Shaping a minibinder for YkuD

How can a small helical protein grip a surface that mixes oily rings, charged side chains and exposed backbone? Covering nonpolar atoms is generally favorable, but a polar group taken out of water needs a new partner. That is the problem at this site on YkuD, a putative L,D-transpeptidase from Bacillus subtilis.

The target sequence is: MLTYQVKQGDTLNSIAADFRISTAALLQANPSLQAGLTAGQSIVIPGLPDPYTIPYHIAVSIGAKTLTLSLNNRVMKTYPIAVGKILTQTPTGEFYIINRQRNPGGPFGAYWLSLSKQHYGIHGTNNPASIGKAVSKGCIRMHNKDVIELASIVPNGTRVTINR

The starting binder, 78 residues long, is: MKEKSVKELVEEYEKIGLKNLDLGYAFVEFFLDDVRDFSEEDFELLMEFMRKLAERFGAYEEFEKFMEELRRLYEEGR

The predicted pose of the binder on its target:
Amino acid sequence: MLTYQVKQGDTLNSIAADFRISTAALLQANPSLQAGLTAGQSIVIPGLPDPYTIPYHIAVSIGAKTLTLSLNNRVMKTYPIAVGKILTQTPTGEFYIINRQRNPGGPFGAYWLSLSKQHYGIHGTNNPASIGKAVSKGCIRMHNKDVIELASIVPNGTRVTINR
Amino acid sequence: MKEKSVKELVEEYEKIGLKNLDLGYAFVEFFLDDVRDFSEEDFELLMEFMRKLAERFGAYEEFEKFMEELRRLYEEGR
């Protein structure tokens, strides 16, 4: 099961929202949270595998506008992406793929992969000219062929590191 | 290529968004820059969709804040 380390400023509600689960489910999986939430504490996220059993890792560079897929710490592929504008920047940090939807269509193209950050995902596009630019409202956009390939390789629980 | 109307998109995404709530939320966020220009009819369609999402999600606190922000932006366009 996925273990999350609580950060400064986290609340039970914000963690539940980021992982798209109820606060009740978090409390049921973590009875010790009845005593409160402490930064640095490790908590279990129900419904997600231990990410360290998954040999894939996704690294996103906001500055380079690339998404790099690694298998066992060796780069397999690097994809061009669109990222958020300056005022709606793509969040930095450590995240996980937590769910997905094939063929959402419209502005989201051929695939949607939710990140463990409320409101954020990796998805396809109906505007391929945007790829390589900082033009989104914060989500990571990929060419449809690329996000289809990525989704076919990596499972839910896969680690995603987003850096500047 | 001709863009779909707000009504057409809401009707299409009502079914998708109620099955995949992250896409429902992302769809509403797609309109953040445009809601100032909505007709009353289009705005009420979007708000009804948001209420259905909130019911399905169990009314996350952030959903309620997001609906308030959308209304504020719409009112700015009046």

All structures and outcomes here come from computed predictions, not from measurements of affinity. Each step mutates the binder and is compared with the running best, initially the starting design.

Q: What do A26Y and E29S, both in the binder's second helix, do together?

A: Predicted binding stays just as poor, and neither is kept. A methyl group becomes a large aromatic side chain and an acid becomes a small alcohol, but the binder has no reliable placement on the target before or after.

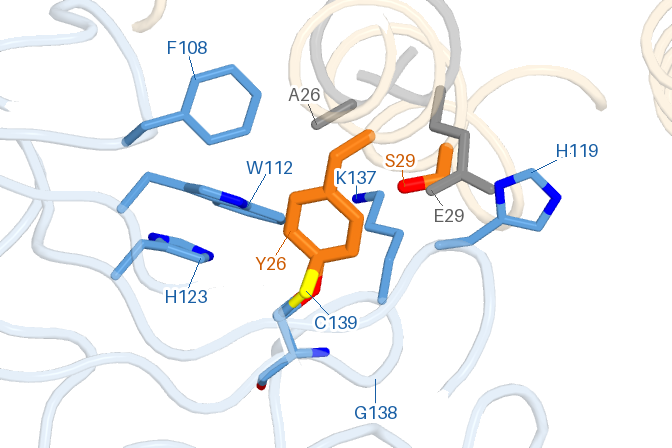
A26Y and E29S near target Phe108, Trp112, His119 and Lys137, with old side chains gray, new ones orange and target residues blue. In every panel, a dashed line is a polar contact in that particular model; the text counts only contacts that most of the models share.

Q: How does the pair Y25Q and A26F fare?

A: The modelled interface is as poor as before, so the start remains the running best. This effectively moves an aromatic ring one place along the second helix, and the docking stays uncertain.

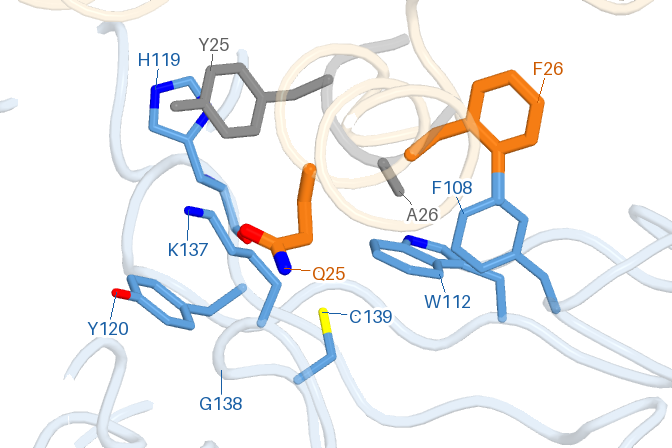
Y25Q and A26F, with the old binder laid onto the new pose, near target Phe108, Trp112 and His119.

Q: What about Y25L alone?

A: Again predicted binding is equally poor, and the mutation is dropped. Leucine offers nonpolar bulk without tyrosine's ring or hydroxyl, but there are no dependable contacts to compare.

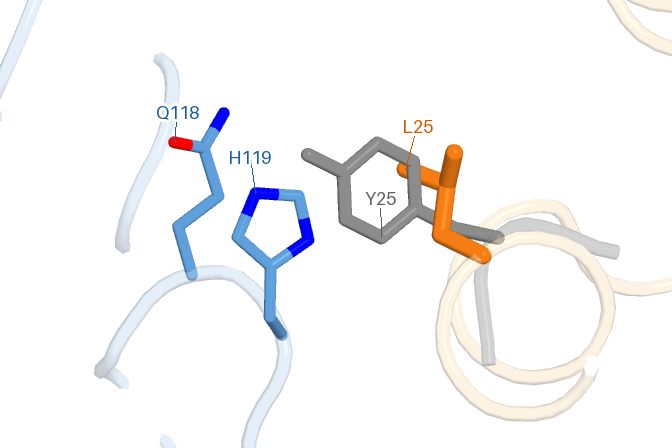
Y25L beside target Gln118 and His119.

Q: Suppose Y13L, in the first helix, is combined with Y25Q?

A: The modelled interface remains poor, and both binder tyrosines stay. Trading their rings for a branched hydrocarbon and an amide leaves the binder's position unresolved.

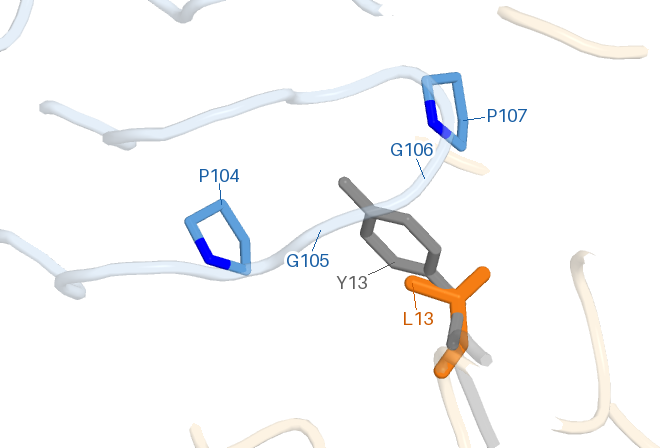
Y13L, with the old binder laid onto the new pose, by the target loop from Pro104 to Pro107.

Q: What happens with A26N?

A: Predicted binding is slightly stronger, and this becomes the running best. Asparagine's compact amide can donate and accept hydrogen bonds, which may help, although the placement is still too uncertain to name a partner.

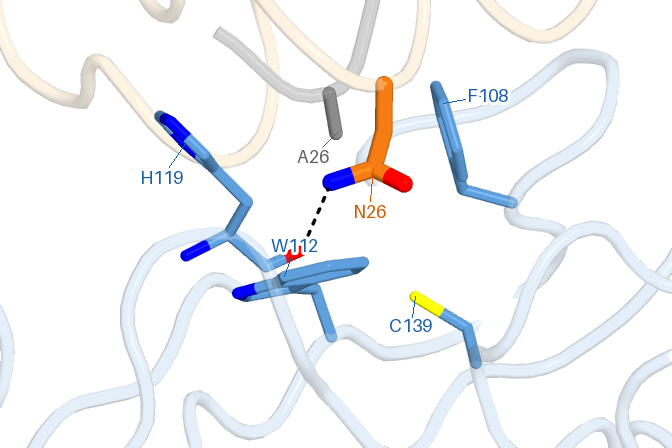
A26N among target Phe108, Trp112, His119 and Cys139.

Q: With binder Asn26 carried forward, what does E12F do?

A: The modelled interface is about the same, so the mutation is left behind. An acid on the first helix becomes an oily ring, with no trustworthy docking to show what either meets.

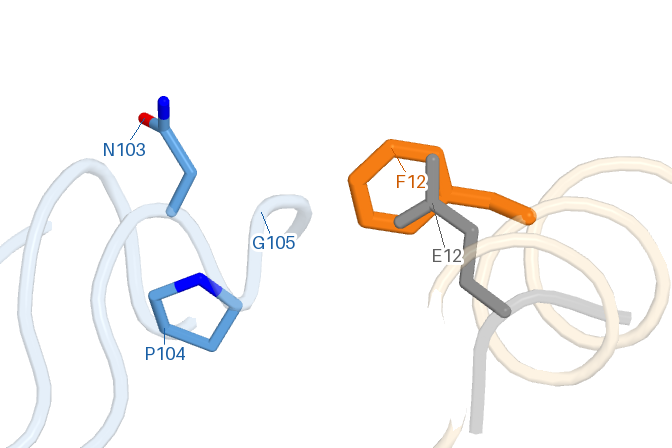
E12F near target Asn103, Pro104 and Gly105.

Q: And L9T, a turn earlier on that helix?

A: There is little change in predicted binding, and binder Leu9 stays. Threonine is smaller, more polar and generally less suited to helices, but this uncertain complex shows no clear response.

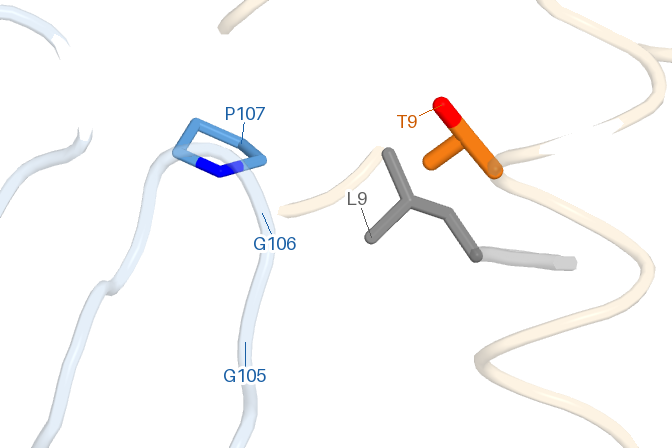
L9T near target Gly105, Gly106 and Pro107.

Q: What follows from D22S, early in the second helix?

A: Predicted binding is weaker, so binder Asp22 is retained. Serine is shorter and uncharged, which suggests that the carboxylate's reach or charge matters, though neither version is placed well enough to show why.

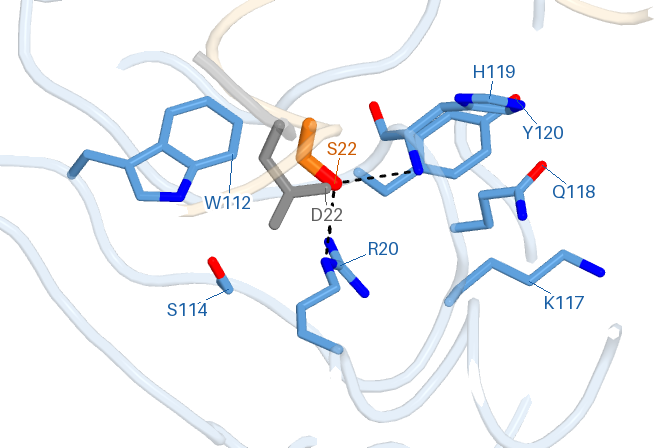
D22S with target Arg20, Trp112, Ser114 and His119.

Q: How do L21K and E29L, both on the second helix, affect the design?

A: The modelled interface improves, and both join the running best. The binder now has a credible placement, in which its Lys21 makes no consistent target contact and its Leu29 only grazes target Thr88 and Lys137. Such light contacts do not explain the gain, and neither mutation can be credited alone.

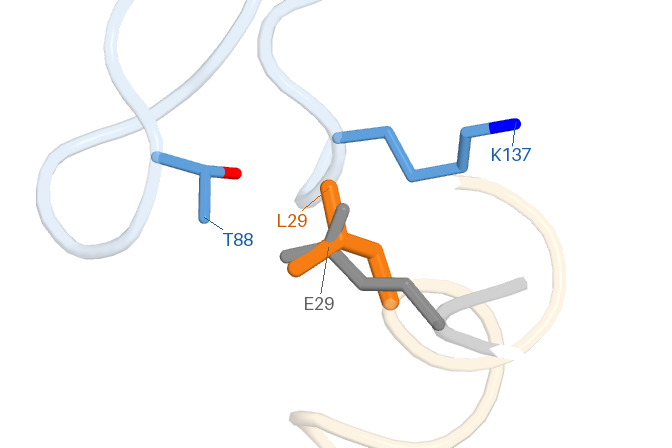
E29L beside target Thr88 and Lys137.

Q: What does Y25L do in this new background?

A: Predicted binding hardly moves, and binder Tyr25 stays. Both tyrosine and leucine rest against target His119, so nonpolar surface may matter more here than aromaticity. New contacts elsewhere, including binder Phe27 with target Pro107 and binder Leu32 with target Ser136, bring no clear benefit.

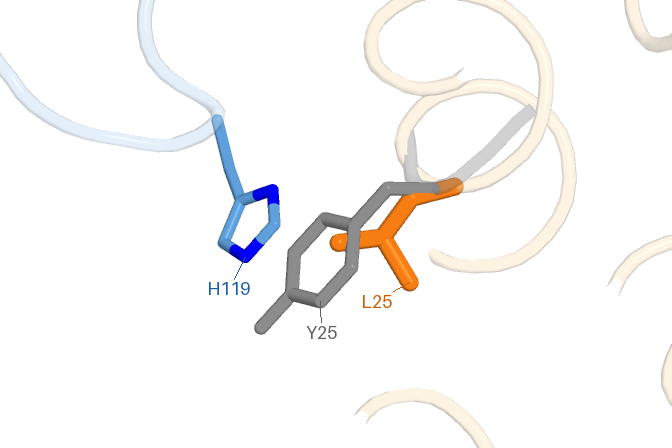
Y25L beside target His119.

Q: What if L29D puts an acid back at position 29?

A: The modelled interface holds roughly level, so binder Leu29 remains. Where leucine brushes target Thr88 and Lys137, aspartate lies against that lysine, which also gains a salt bridge to binder Asp33. Meanwhile binder Tyr13 leaves target Pro107 and binder Asn26 leaves target Trp112, so gains and losses may cancel. Since an acid is tolerated, charge removal alone is an unlikely explanation for the earlier step containing E29L.

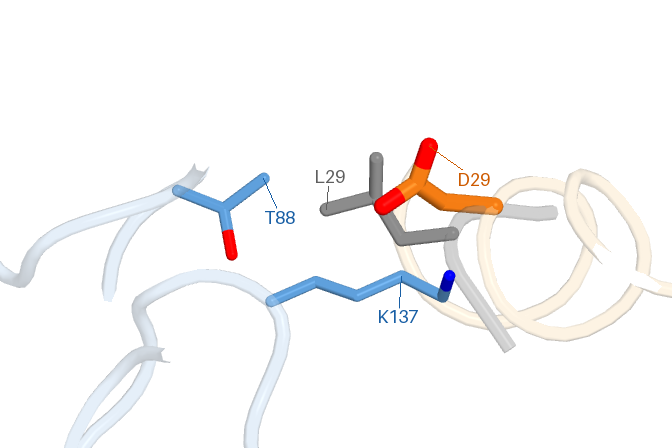
L29D with target Thr88 and Lys137.

Q: How does F27L, in the second helix, turn out?

A: Predicted binding is much stronger, and the mutation is carried forward. The old phenylalanine only skims target Phe108, whereas leucine settles against both Pro107 and Phe108. Its smaller, branched shape probably fits these nonpolar loop residues better than a broad, rigid ring does. Binder Asp33 also gains a salt bridge to target Lys137, while binder Asn26 loses contact with target Trp112. Both changes accompany L29D without a net gain, which points toward the new packing as the cause.

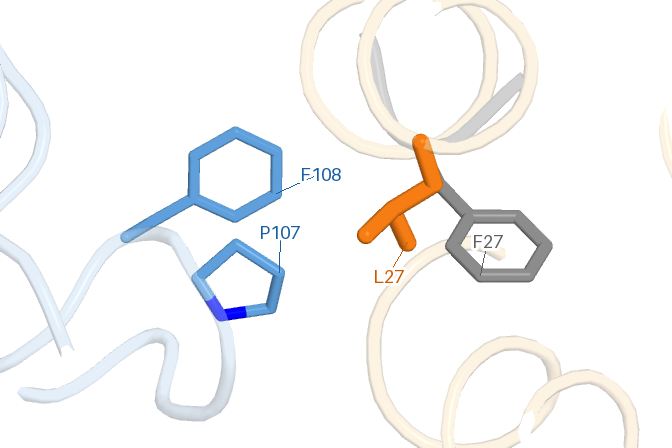
F27L beside target Pro107 and Phe108.

Q: What is the effect of N20H, in the loop between the binder's first two helices?

A: The modelled interface deteriorates sharply, and binder Asn20 is kept. Asparagine makes only glancing contact with target Gln101, while histidine forms a hydrogen bond to target Asn99. However, binder Tyr13 and Ile16 lose their hold on target Pro107 and Phe108, respectively. The new bond and other added contacts, such as binder Leu9 with target Pro107, apparently cannot make up for that packing.

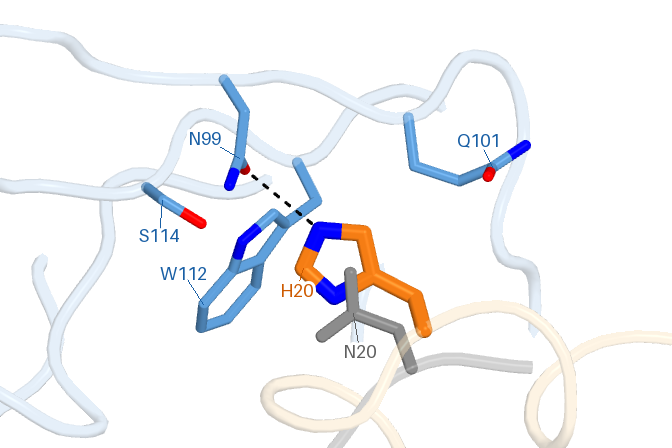
N20H near target Asn99, Gln101, Trp112 and Ser114.

Q: What comes of pairing Y25K with E62R, in the fourth helix?

A: Predicted binding is far weaker, and both are discarded. In the running best, binder Tyr25 lies against target His119 and binder Glu62 forms a hydrogen bond to it. With two positive side chains in their place, the binder no longer docks reliably. Disrupting the histidine's partners is a plausible cause, though the two effects cannot be separated.

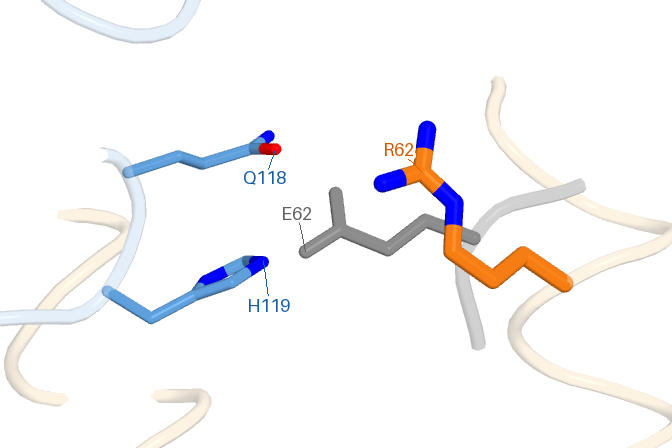
E62R near target Gln118 and His119.

Q: How about I16G in the first helix with L23F in the second?

A: A large deterioration in the modelled interface rules this pair out. Binder Ile16 leans on target Phe108, a contact that glycine, with no side chain, gives up. Binder Leu23 covers target Pro104, Phe108 and Trp112, whereas phenylalanine exchanges Phe108 for Gln101. The binder shifts, breaking the links from its Asp22 to target Ser114 and its Asp33 to target Lys137. Lost packing around Phe108 probably contributes, and glycine may also loosen the helix.

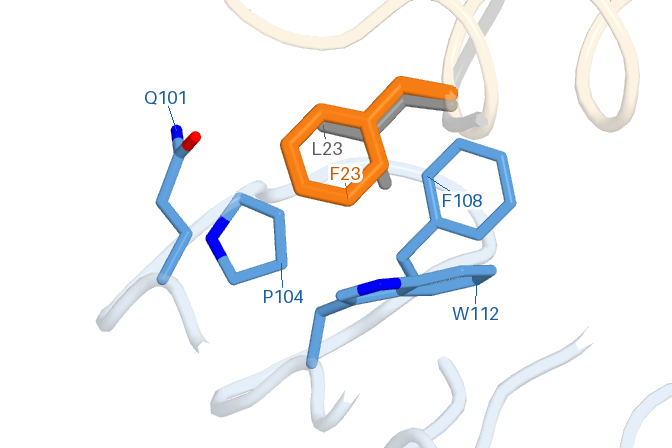
L23F among target Gln101, Pro104, Phe108 and Trp112.

Q: What happens when K21Q accompanies E62A?

A: Predicted binding becomes much weaker, and the running best stands. Binder Lys21 just reaches target Gln118, and glutamine adds only faint contacts with target Arg20 and His119. Alanine cannot keep binder Glu62's hydrogen bond to His119. The binder also moves: its Tyr13 trades packing on target Pro107 for hydrogen bonds to the nearby target backbone, and its Ile16 and Leu27 come off target Phe108. Losing the glutamate is a reasonable suspect, but no step tests it alone.

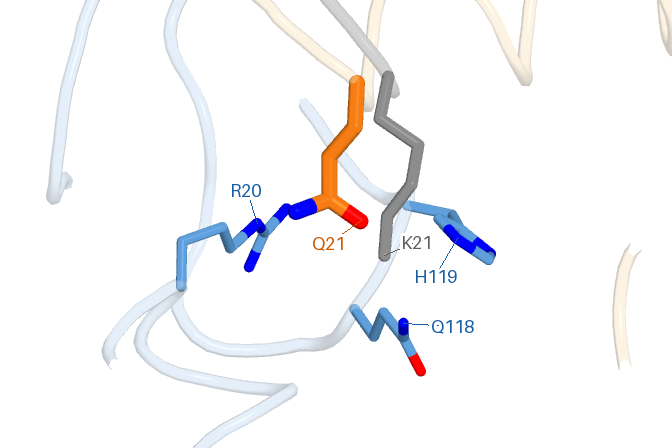
K21Q near target Arg20, Gln118 and His119.

Q: What does N26A, a return to the starting residue, do now?

A: The modelled interface deteriorates greatly, so binder Asn26 stays. Asparagine sits against target Phe108 and forms a hydrogen bond to the backbone of target His119. Alanine's methyl group cannot make that bond, and reliable docking is lost. An amide that helps only slightly at first seems to become an anchor once its surroundings fit.

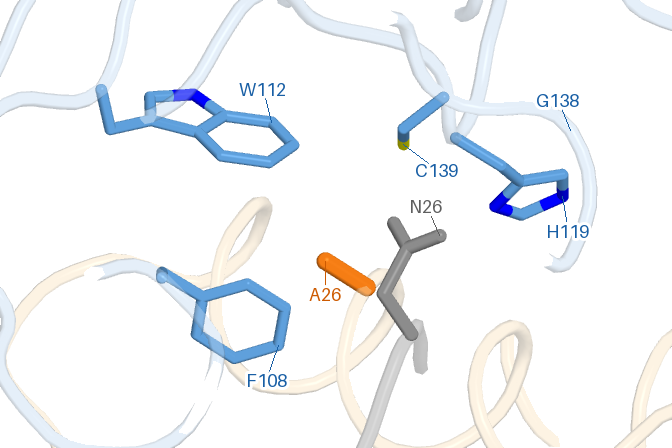
N26A among target Phe108, Trp112, His119 and Cys139.

The best design overall carries L21K, A26N, F27L and E29L. Its predicted binding is far stronger than that of the start, although confidence in its modelled interface is only moderate.

Its sequence is: MKEKSVKELVEEYEKIGLKNKDLGYNLVLFFLDDVRDFSEEDFELLMEFMRKLAERFGAYEEFEKFMEELRRLYEEGR

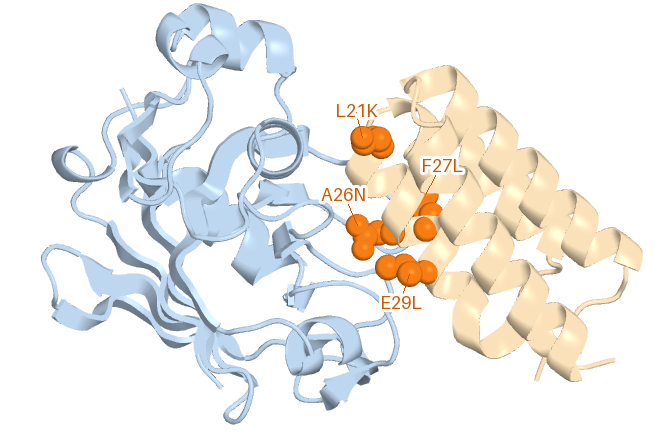
The whole final complex, with the target pale blue, the binder pale orange and side chains that differ from the start as orange spheres.

So what does this target want? The predictions favor a fitted nonpolar cover for its loop from Pro104 to Phe108. Binder Tyr13 and Phe30 meet target Pro107, binder Ile16 and Leu23 meet target Phe108, and binder Leu27 spans both, doing much better than phenylalanine.

Beside that cover, they favor well-placed polar groups, most clearly a small amide at binder position 26 for the backbone of target His119. Binder Asp22 forms a salt bridge with target Arg20 and a hydrogen bond with target Ser114, while binder Asp33 pairs with target Lys137. Target His119 also takes a hydrogen bond from binder Glu62 and packing from binder position 25, where tyrosine and leucine perform similarly where compared. Binder position 29 likewise tolerates leucine or aspartate.

The predictions argue against alanine at binder position 26, serine at 22 and histidine at 20, and against the paired mutations that strip partners from target Phe108 or His119. They favor preserving this fit over adding contacts that disturb it.